Designing a minibinder against CsgE from Salinibacter ruber

The binder covers an exposed strand edge on the curli assembly protein CsgE, along with the loop leading into it and part of a neighbouring helix. The surface mixes hydrophobic side chains with charged ones. All structures and binding effects described here are computed, not measured.

Target sequence: MKKGISVAGLIIDRTHSVIGRDFQDAFNDHWTEPEGVSSFTIRIDEQPLPQFGSKIQVSVEGTTLFQAQLRPEYQRIRKAARQAAARTRYYLQEFYEPREVY

Starting binder: HLELKEDDKEIEFPIDPDPSLSKDAQEKIIEEAARIIRKLLENEIPKIHILVYIRDKSIIIRFKDIDDKDRARLIL

Predicted complex (target, then binder):
Amino acid sequence: MKKGISVAGLIIDRTHSVIGRDFQDAFNDHWTEPEGVSSFTIRIDEQPLPQFGSKIQVSVEGTTLFQAQLRPEYQRIRKAARQAAARTRYYLQEFYEPREVY
Amino acid sequence: HLELKEDDKEIEFPIDPDPSLSKDAQEKIIEEAARIIRKLLENEIPKIHILVYIRDKSIIIRFKDIDDKDRARLIL
Repeated sequence: MKKGISVAGLIIDRTHSVIGRDFQDAFNDHWTEPEGVSSFTIRIDEQPLPQFGSKIQVSVEGTTLFQAQLRPEYQRIRKAARQAAARTRYYLQEFYEPREVY
Repeated sequence: HLELKEDDKEIEFPIDPDPSLSKDAQEKIIEEAARIIRKLLENEIPKIHILVYIRDKSIIIRFKDIDDKDRARLIL
């Protein structure tokens, strides 16, 4: 199989705060492209929670795979992002049916 | 802060979709551009060596190492 035919996944960063940007950066750091899966799109959304940080949500085509309420505590954000990346990769490998192409 | 925090392993492509379009339409234009860029890169760079993400109307490509980034610049 030609390596150039497979398409890497797309990640959409919709974060805007320090909490969300730290989450996104850590998610990206821990992300490993799943084998045998193509044409997927991951969305990372953030909802501010005044006085309490932010709610972070990770989804694939409308299916929420991870969410957490996070405060600006870097190590906790990193841990959450690592967990989200692992869960998302697992979902894509085990349960995601790739979009039909042609 | 836009350009001064350069990551040695990232390339950023700003996209400027028509601002009169709906937010969803602008996002779709950026997403389609990202898919095109992915296709161009996958011809020469293993997909496990690249990550493509969208932030603030920019398409950002992160590479496993600087050699893949340099190769990508020749492709794009």

The binder's second strand pairs with the backbone of target Ile11 and Asp13, while its first helix lies over target Val7, Leu10 and Ile12. Edits always refer to the binder, and each design is compared with the parent sequence, the best one so far.

E31R+I50L+I54M is predicted to impair binding. No reliable pose emerges, so only the old contacts offer clues. Binder Glu31 forms a salt bridge with target Arg43, which an arginine would probably repel. Binder Ile50 rests on target Ala8 and Ile54 on target Leu10 and Ile12, so their replacements could also contribute.

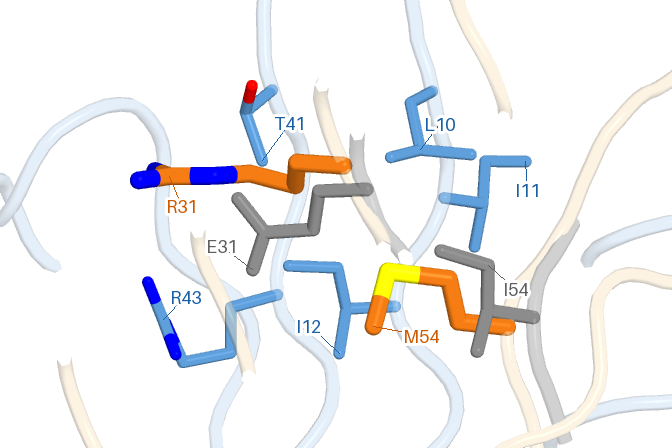
I54M and E31R near target Leu10, Ile12 and Arg43, with old side chains in gray, new ones in orange and target residues in blue. In every panel, a dashed line is a polar contact in that particular model; the text goes by what most predictions agree on, which may be fewer bonds.

A34Q+I48Y scores far below the parent sequence, and its placement is uncertain. Binder Ala34 sits against target Leu10, whereas Ile48 has no lasting target contact. A longer, polar glutamine may fit poorly against the leucine, though the tyrosine's effect cannot be separated.

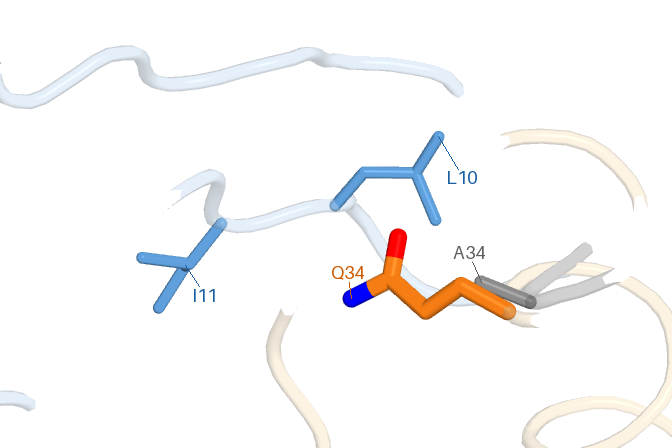
A34Q beside target Leu10 and Ile11.

E42D is predicted to improve binding and becomes the parent sequence. In the binder's helix, Glu42 lies against target Val7, while the shorter aspartate hydrogen-bonds to the backbone of target Ala8. Binder Arg35 also gains contact with target Leu10, and Lys39 with target Val7, suggesting that the helix settles more snugly.

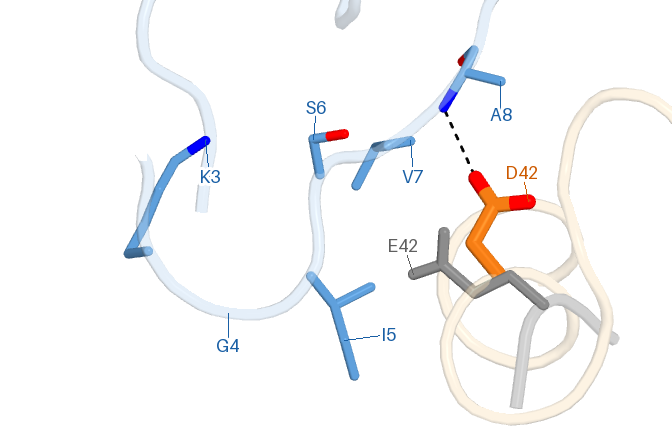
E42D beside the target stretch from Lys3 to Ala8.

With E27Q+R38I+Y53W, the design scores below the parent sequence. Binder Arg38 reaches along the target loop and hydrogen-bonds to the Gly9 backbone, but isoleucine touches only target Leu10. Binder Gln27 trades a salt bridge with target Arg14 for a backbone hydrogen bond to target Asp13, and Trp53 adds contact with target Asn28. The binder shifts, and the lost polar anchors may outweigh the gains.

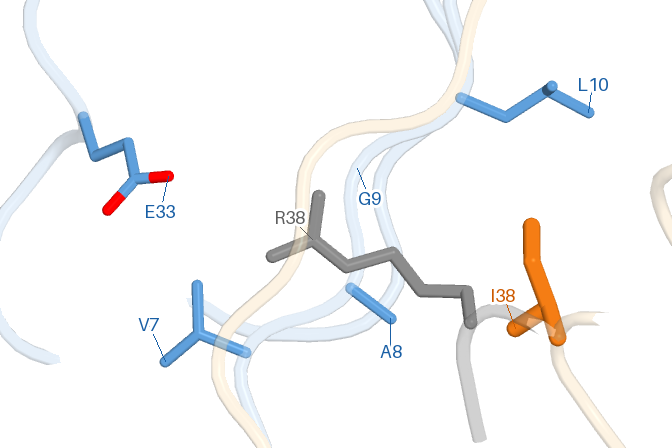
R38I with target Val7, Ala8, Gly9, Leu10 and Glu33.

I54V leaves predicted binding about the same and is not carried forward. Valine keeps both the backbone pairing with target Ile11 and Asp13 and the side-chain contact with target Ile12. Both residues are beta-branched and suit a strand, so the extra carbon seems dispensable.

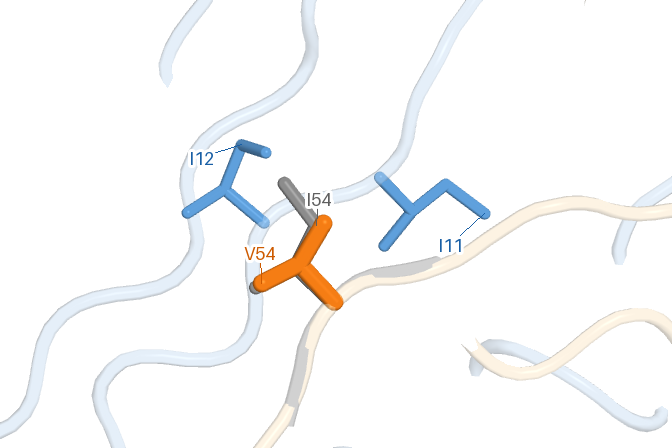
I54V beside target Ile11 and Ile12.

E31Y+A34R is predicted to impair binding severely. The design has no dependable pose. It removes binder Glu31's salt bridge to target Arg43 and puts two large side chains on the helix face that meets target Leu10 and Ile12, so crowding is a plausible cause.

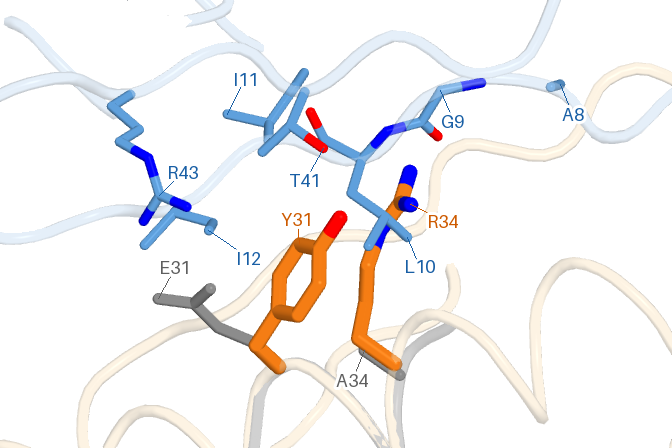
E31Y and A34R laid onto the earlier pose, near target Leu10, Ile12 and Arg43.

E27L+L51P+R55P scores far below the parent sequence, again without a clear placement. Binder Leu51 normally contacts target Ile11, Asn28 and Trp31, and Arg55 forms salt bridges with target Asp13 and Asp25. Proline lacks a backbone NH, and two of them probably distort the pairing strand. Leucine at binder position 27 also cannot keep the salt bridge to target Arg14.

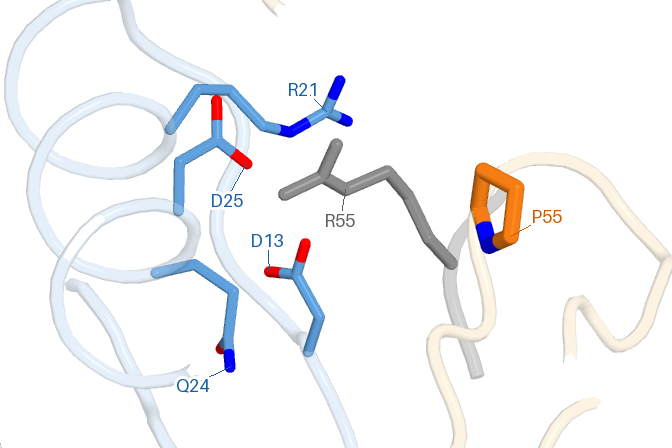
R55P laid onto the earlier pose, near target Asp13, Arg21, Gln24 and Asp25.

For K39H+D56S, the prediction is impaired binding. Histidine only grazes target Val7, where binder Lys39 made fuller contact, and serine gives up the salt bridge from binder Asp56 to target Arg21. Binder Arg38 also loses its hydrogen bond to target Gly9. Either end of the interface could account for the drop.

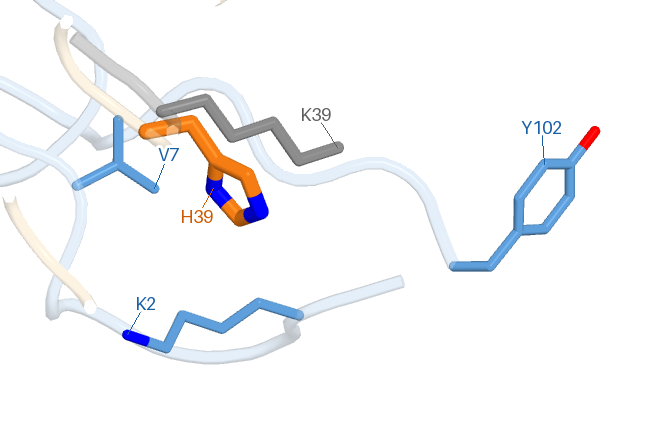
K39H with target Lys2, Val7 and Tyr102.

A33R+Y53M scores above the parent sequence and replaces it. Binder Tyr53 contacts only target Ile11, while methionine also reaches target Asp13 and Gln24. Its flexible chain may fit better between the target's strand and helix. Binder position 33 makes no steady target contact as either residue, but an indirect benefit remains possible. The gain comes despite binder Asp42 losing its hydrogen bond to target Ala8.

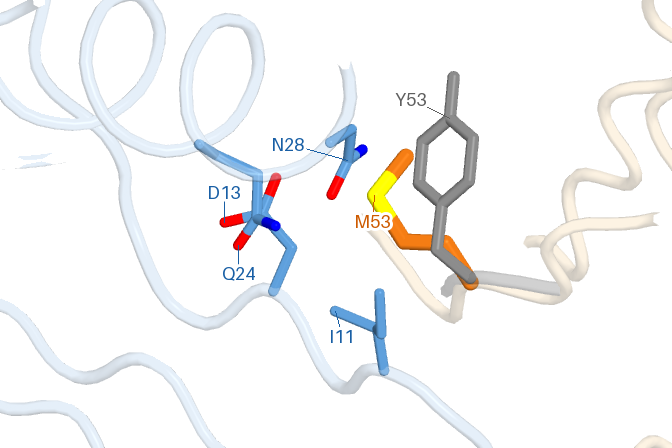
Y53M among target Ile11, Asp13, Gln24 and Asn28.

K39A+L51W is predicted to impair binding sharply. Tryptophan leaves the site that binder Leu51 fills between target Ile11, Asn28 and Trp31, and lies against target Glu33 instead. The pose moves, as might be expected if the ring is too large. Alanine at binder position 39 removes only a marginal contact with target Val7.

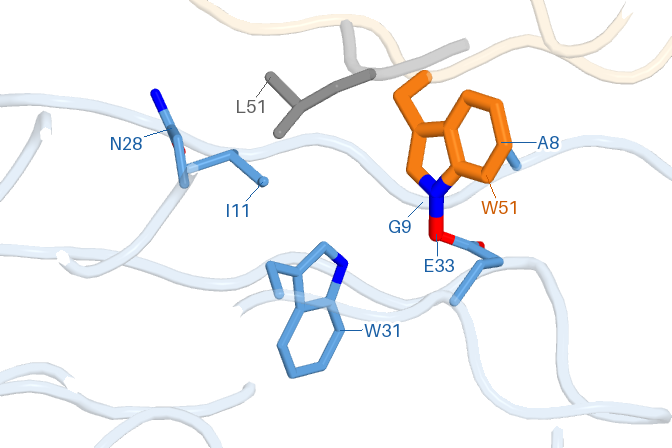
L51W near target Ile11, Asn28, Trp31 and Glu33.

E31T+R35N scores below the parent sequence. Binder Glu31's salt bridge to target Arg43 and Arg35's hydrogen bond to target Thr41 both disappear. The shorter replacements only brush target Ile12 and Leu10, and the binder shifts, perhaps because the middle of its helix loses two holds at once.

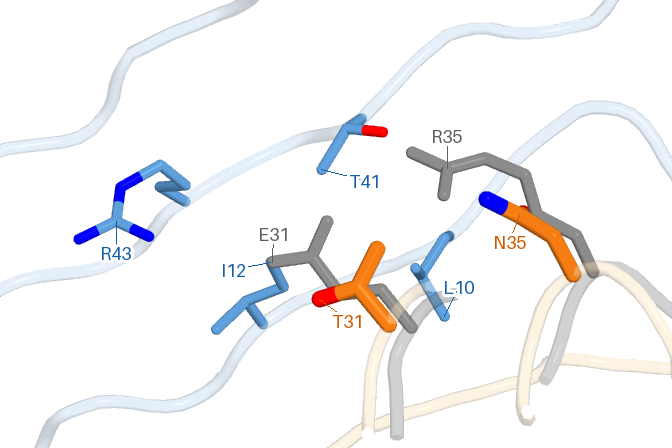
E31T and R35N facing target Leu10, Ile12, Thr41 and Arg43.

A large predicted impairment of binding follows E27Q+D42S+M53F. Phenylalanine keeps only the target Ile11 contact, losing methionine's reach to target Asp13 and Gln24. Binder Gln27 again gives up the salt bridge to target Arg14, and Ser42 hardly engages the target loop. In the altered pose, binder Ala34 leaves target Leu10, so the damage may be spread across the interface.

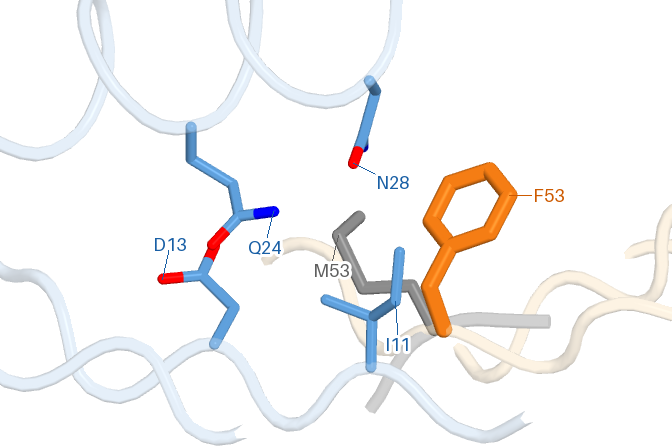
M53F with target Ile11, Asp13, Gln24 and Asn28.

R35Q+D42A+V52Y scores far below the parent sequence. Binder Val52 sits on target Leu10, but tyrosine moves to target Ile12, and binder Ile50 now pairs with target Ile11. The strand appears to slip by two residues, possibly to accommodate the ring. Meanwhile, binder Gln35 loses the contacts with target Leu10 and Thr41, and Ala42 lets go of target Ser6.

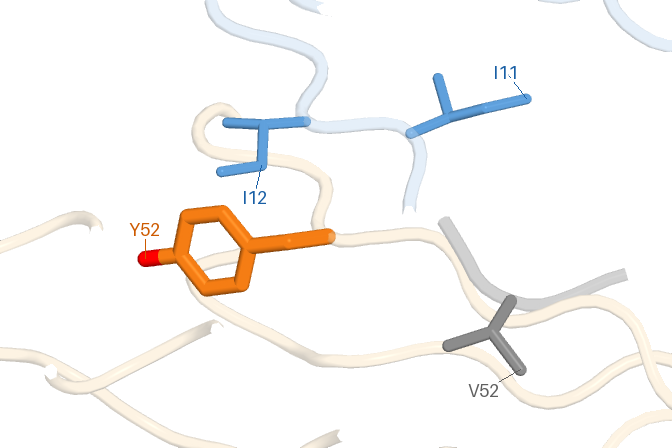
V52Y near target Ile11 and Ile12, with the old binder laid onto the new pose.

K39D+L51F+M53E is predicted to impair binding greatly. Binder Phe51 touches more target residues than leucine does, including Gly9, Trp31 and Phe40, but abandons target Ile11 and Asn28 as the pose changes. Binder Glu53 hydrogen-bonds to target Gln24 and Asn28, yet brings a negative charge close to target Asp13. Binder Asp39 has no stable contact. The new interactions apparently cannot make up for displacement and repulsion.

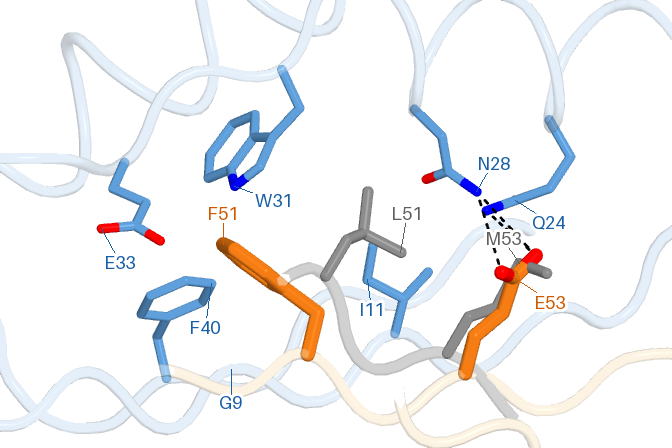
L51F and M53E among target Ile11, Gln24, Asn28, Trp31 and Phe40.

A34S scores far below the parent sequence. Serine scarcely meets target Leu10, and binder Arg35 loses contact with that leucine too. This lone edit adds just a hydroxyl, which suggests that the site is sensitive to polarity or to even a little extra size.

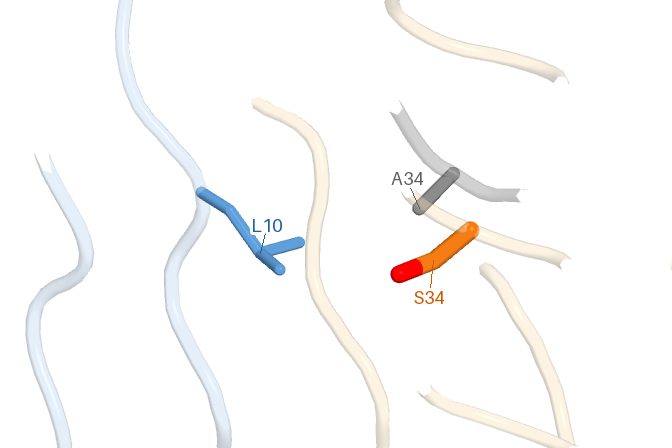
A34S beside target Leu10.

F13I+E31A+D42E is predicted to improve binding and becomes the parent sequence. Binder Ala31 gives up the salt bridge to target Arg43 and only skims target Leu10, while the restored Glu42 lightly touches target Val7. Binder position 13 has no steady target contact. The gains appear elsewhere: binder Asp24 pairs with target Arg14, Glu27 meets target Ile12, and Ile54 meets target Leu10. The helix may seat better, but no single edit can be credited.

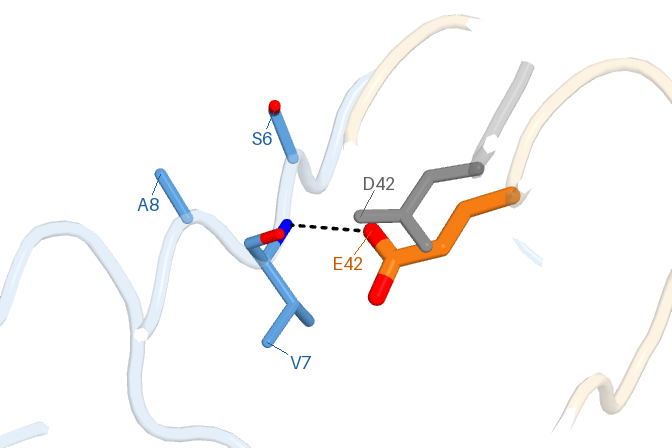
D42E beside target Ser6, Val7 and Ala8.

With D8G+I11L, the design scores far below the parent sequence. Neither binder position holds a contact with the target before or after, so the contacts do not explain the drop. A more flexible loop or altered packing of the binder's first strand could be responsible.

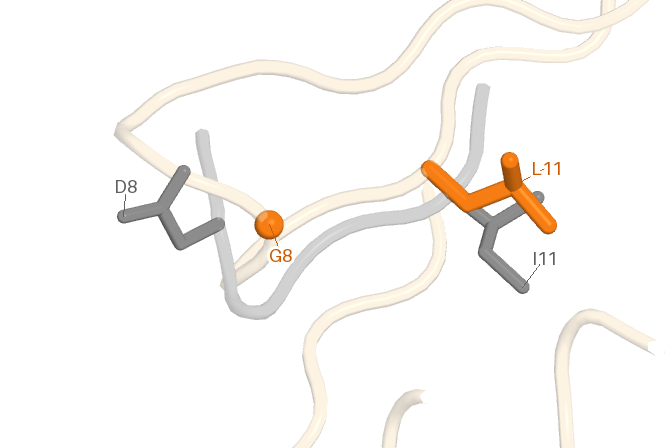
D8G and I11L, with no target residue close enough to draw.

K23P+I36Q+P46A scores about level with the parent sequence and is not kept. None of these binder positions engages the target steadily. Binder Glu27 gains a salt bridge to target Arg43, with no clear net benefit.

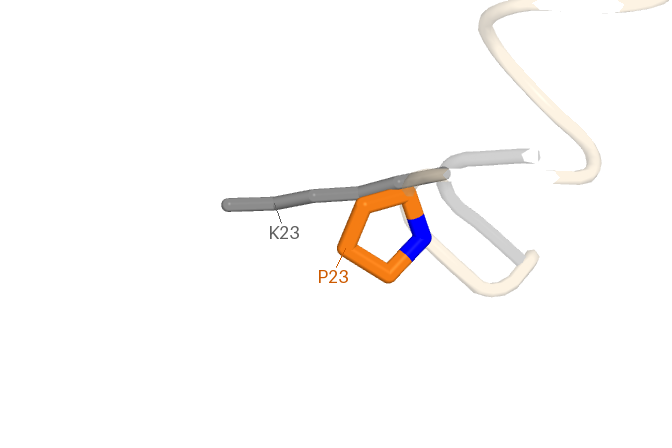
K23P, with no target residue close enough to draw.

A31S+A34L+M53F is predicted to impair binding heavily, and no trustworthy pose results. Leucine is hydrophobic but may be too bulky for the place where binder Ala34 meets target Leu10. The polar binder Ser31 near that same target residue, and a rigid ring replacing Met53, could add to the problem.

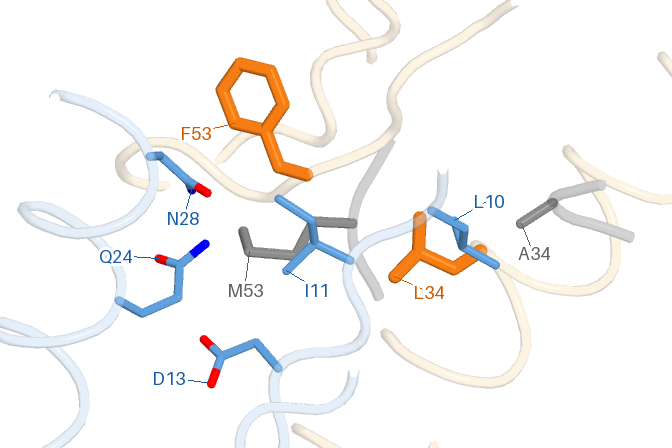
M53F and A34L with target Leu10, Ile11, Asp13, Gln24 and Asn28.

The best design overall carries F13I+E31A+A33R+Y53M, with position 42 back at its original glutamate. It scores far above the starting binder, and its interface is predicted with confidence.

Final binder: HLELKEDDKEIEIPIDPDPSLSKDAQEKIIAERARIIRKLLENEIPKIHILVMIRDKSIIIRFKDIDDKDRARLIL

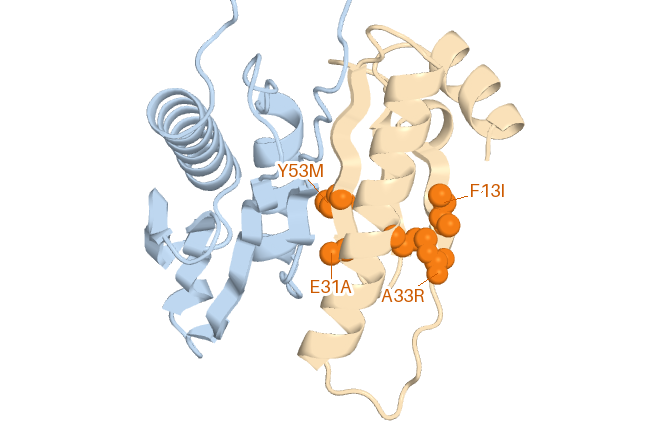
The final complex, with the target in pale blue, the binder in pale orange and side chains that differ from the start as orange spheres.

The predictions favor a binder strand that pairs with the backbone of target Ile11 and Asp13 and carries moderately sized hydrophobic side chains. That means leucine at binder position 51 against target Ile11 and Trp31, valine at 52 over target Leu10, flexible methionine at 53, and isoleucine or valine at 54. On the binder's helix, they favor alanine at 34 against target Leu10. Alanine also works at 31, so the salt bridge from there to target Arg43 appears optional.

Around this core, the favored design places binder Asp24 and Glu27 at target Arg14, Asp56 at target Arg21, and Arg62 at target Asp29. Binder Arg35 reaches target Thr41, and Arg38 holds the target loop backbone and Glu33. The predictions argue against anything larger or more polar than alanine at binder position 34. With less certainty, since these edits come in groups, they also disfavor prolines in the pairing strand, aromatic rings at 51 to 53, a negative charge at 53 and changes to binder Asp8 and Ile11, even though those two lie off the interface.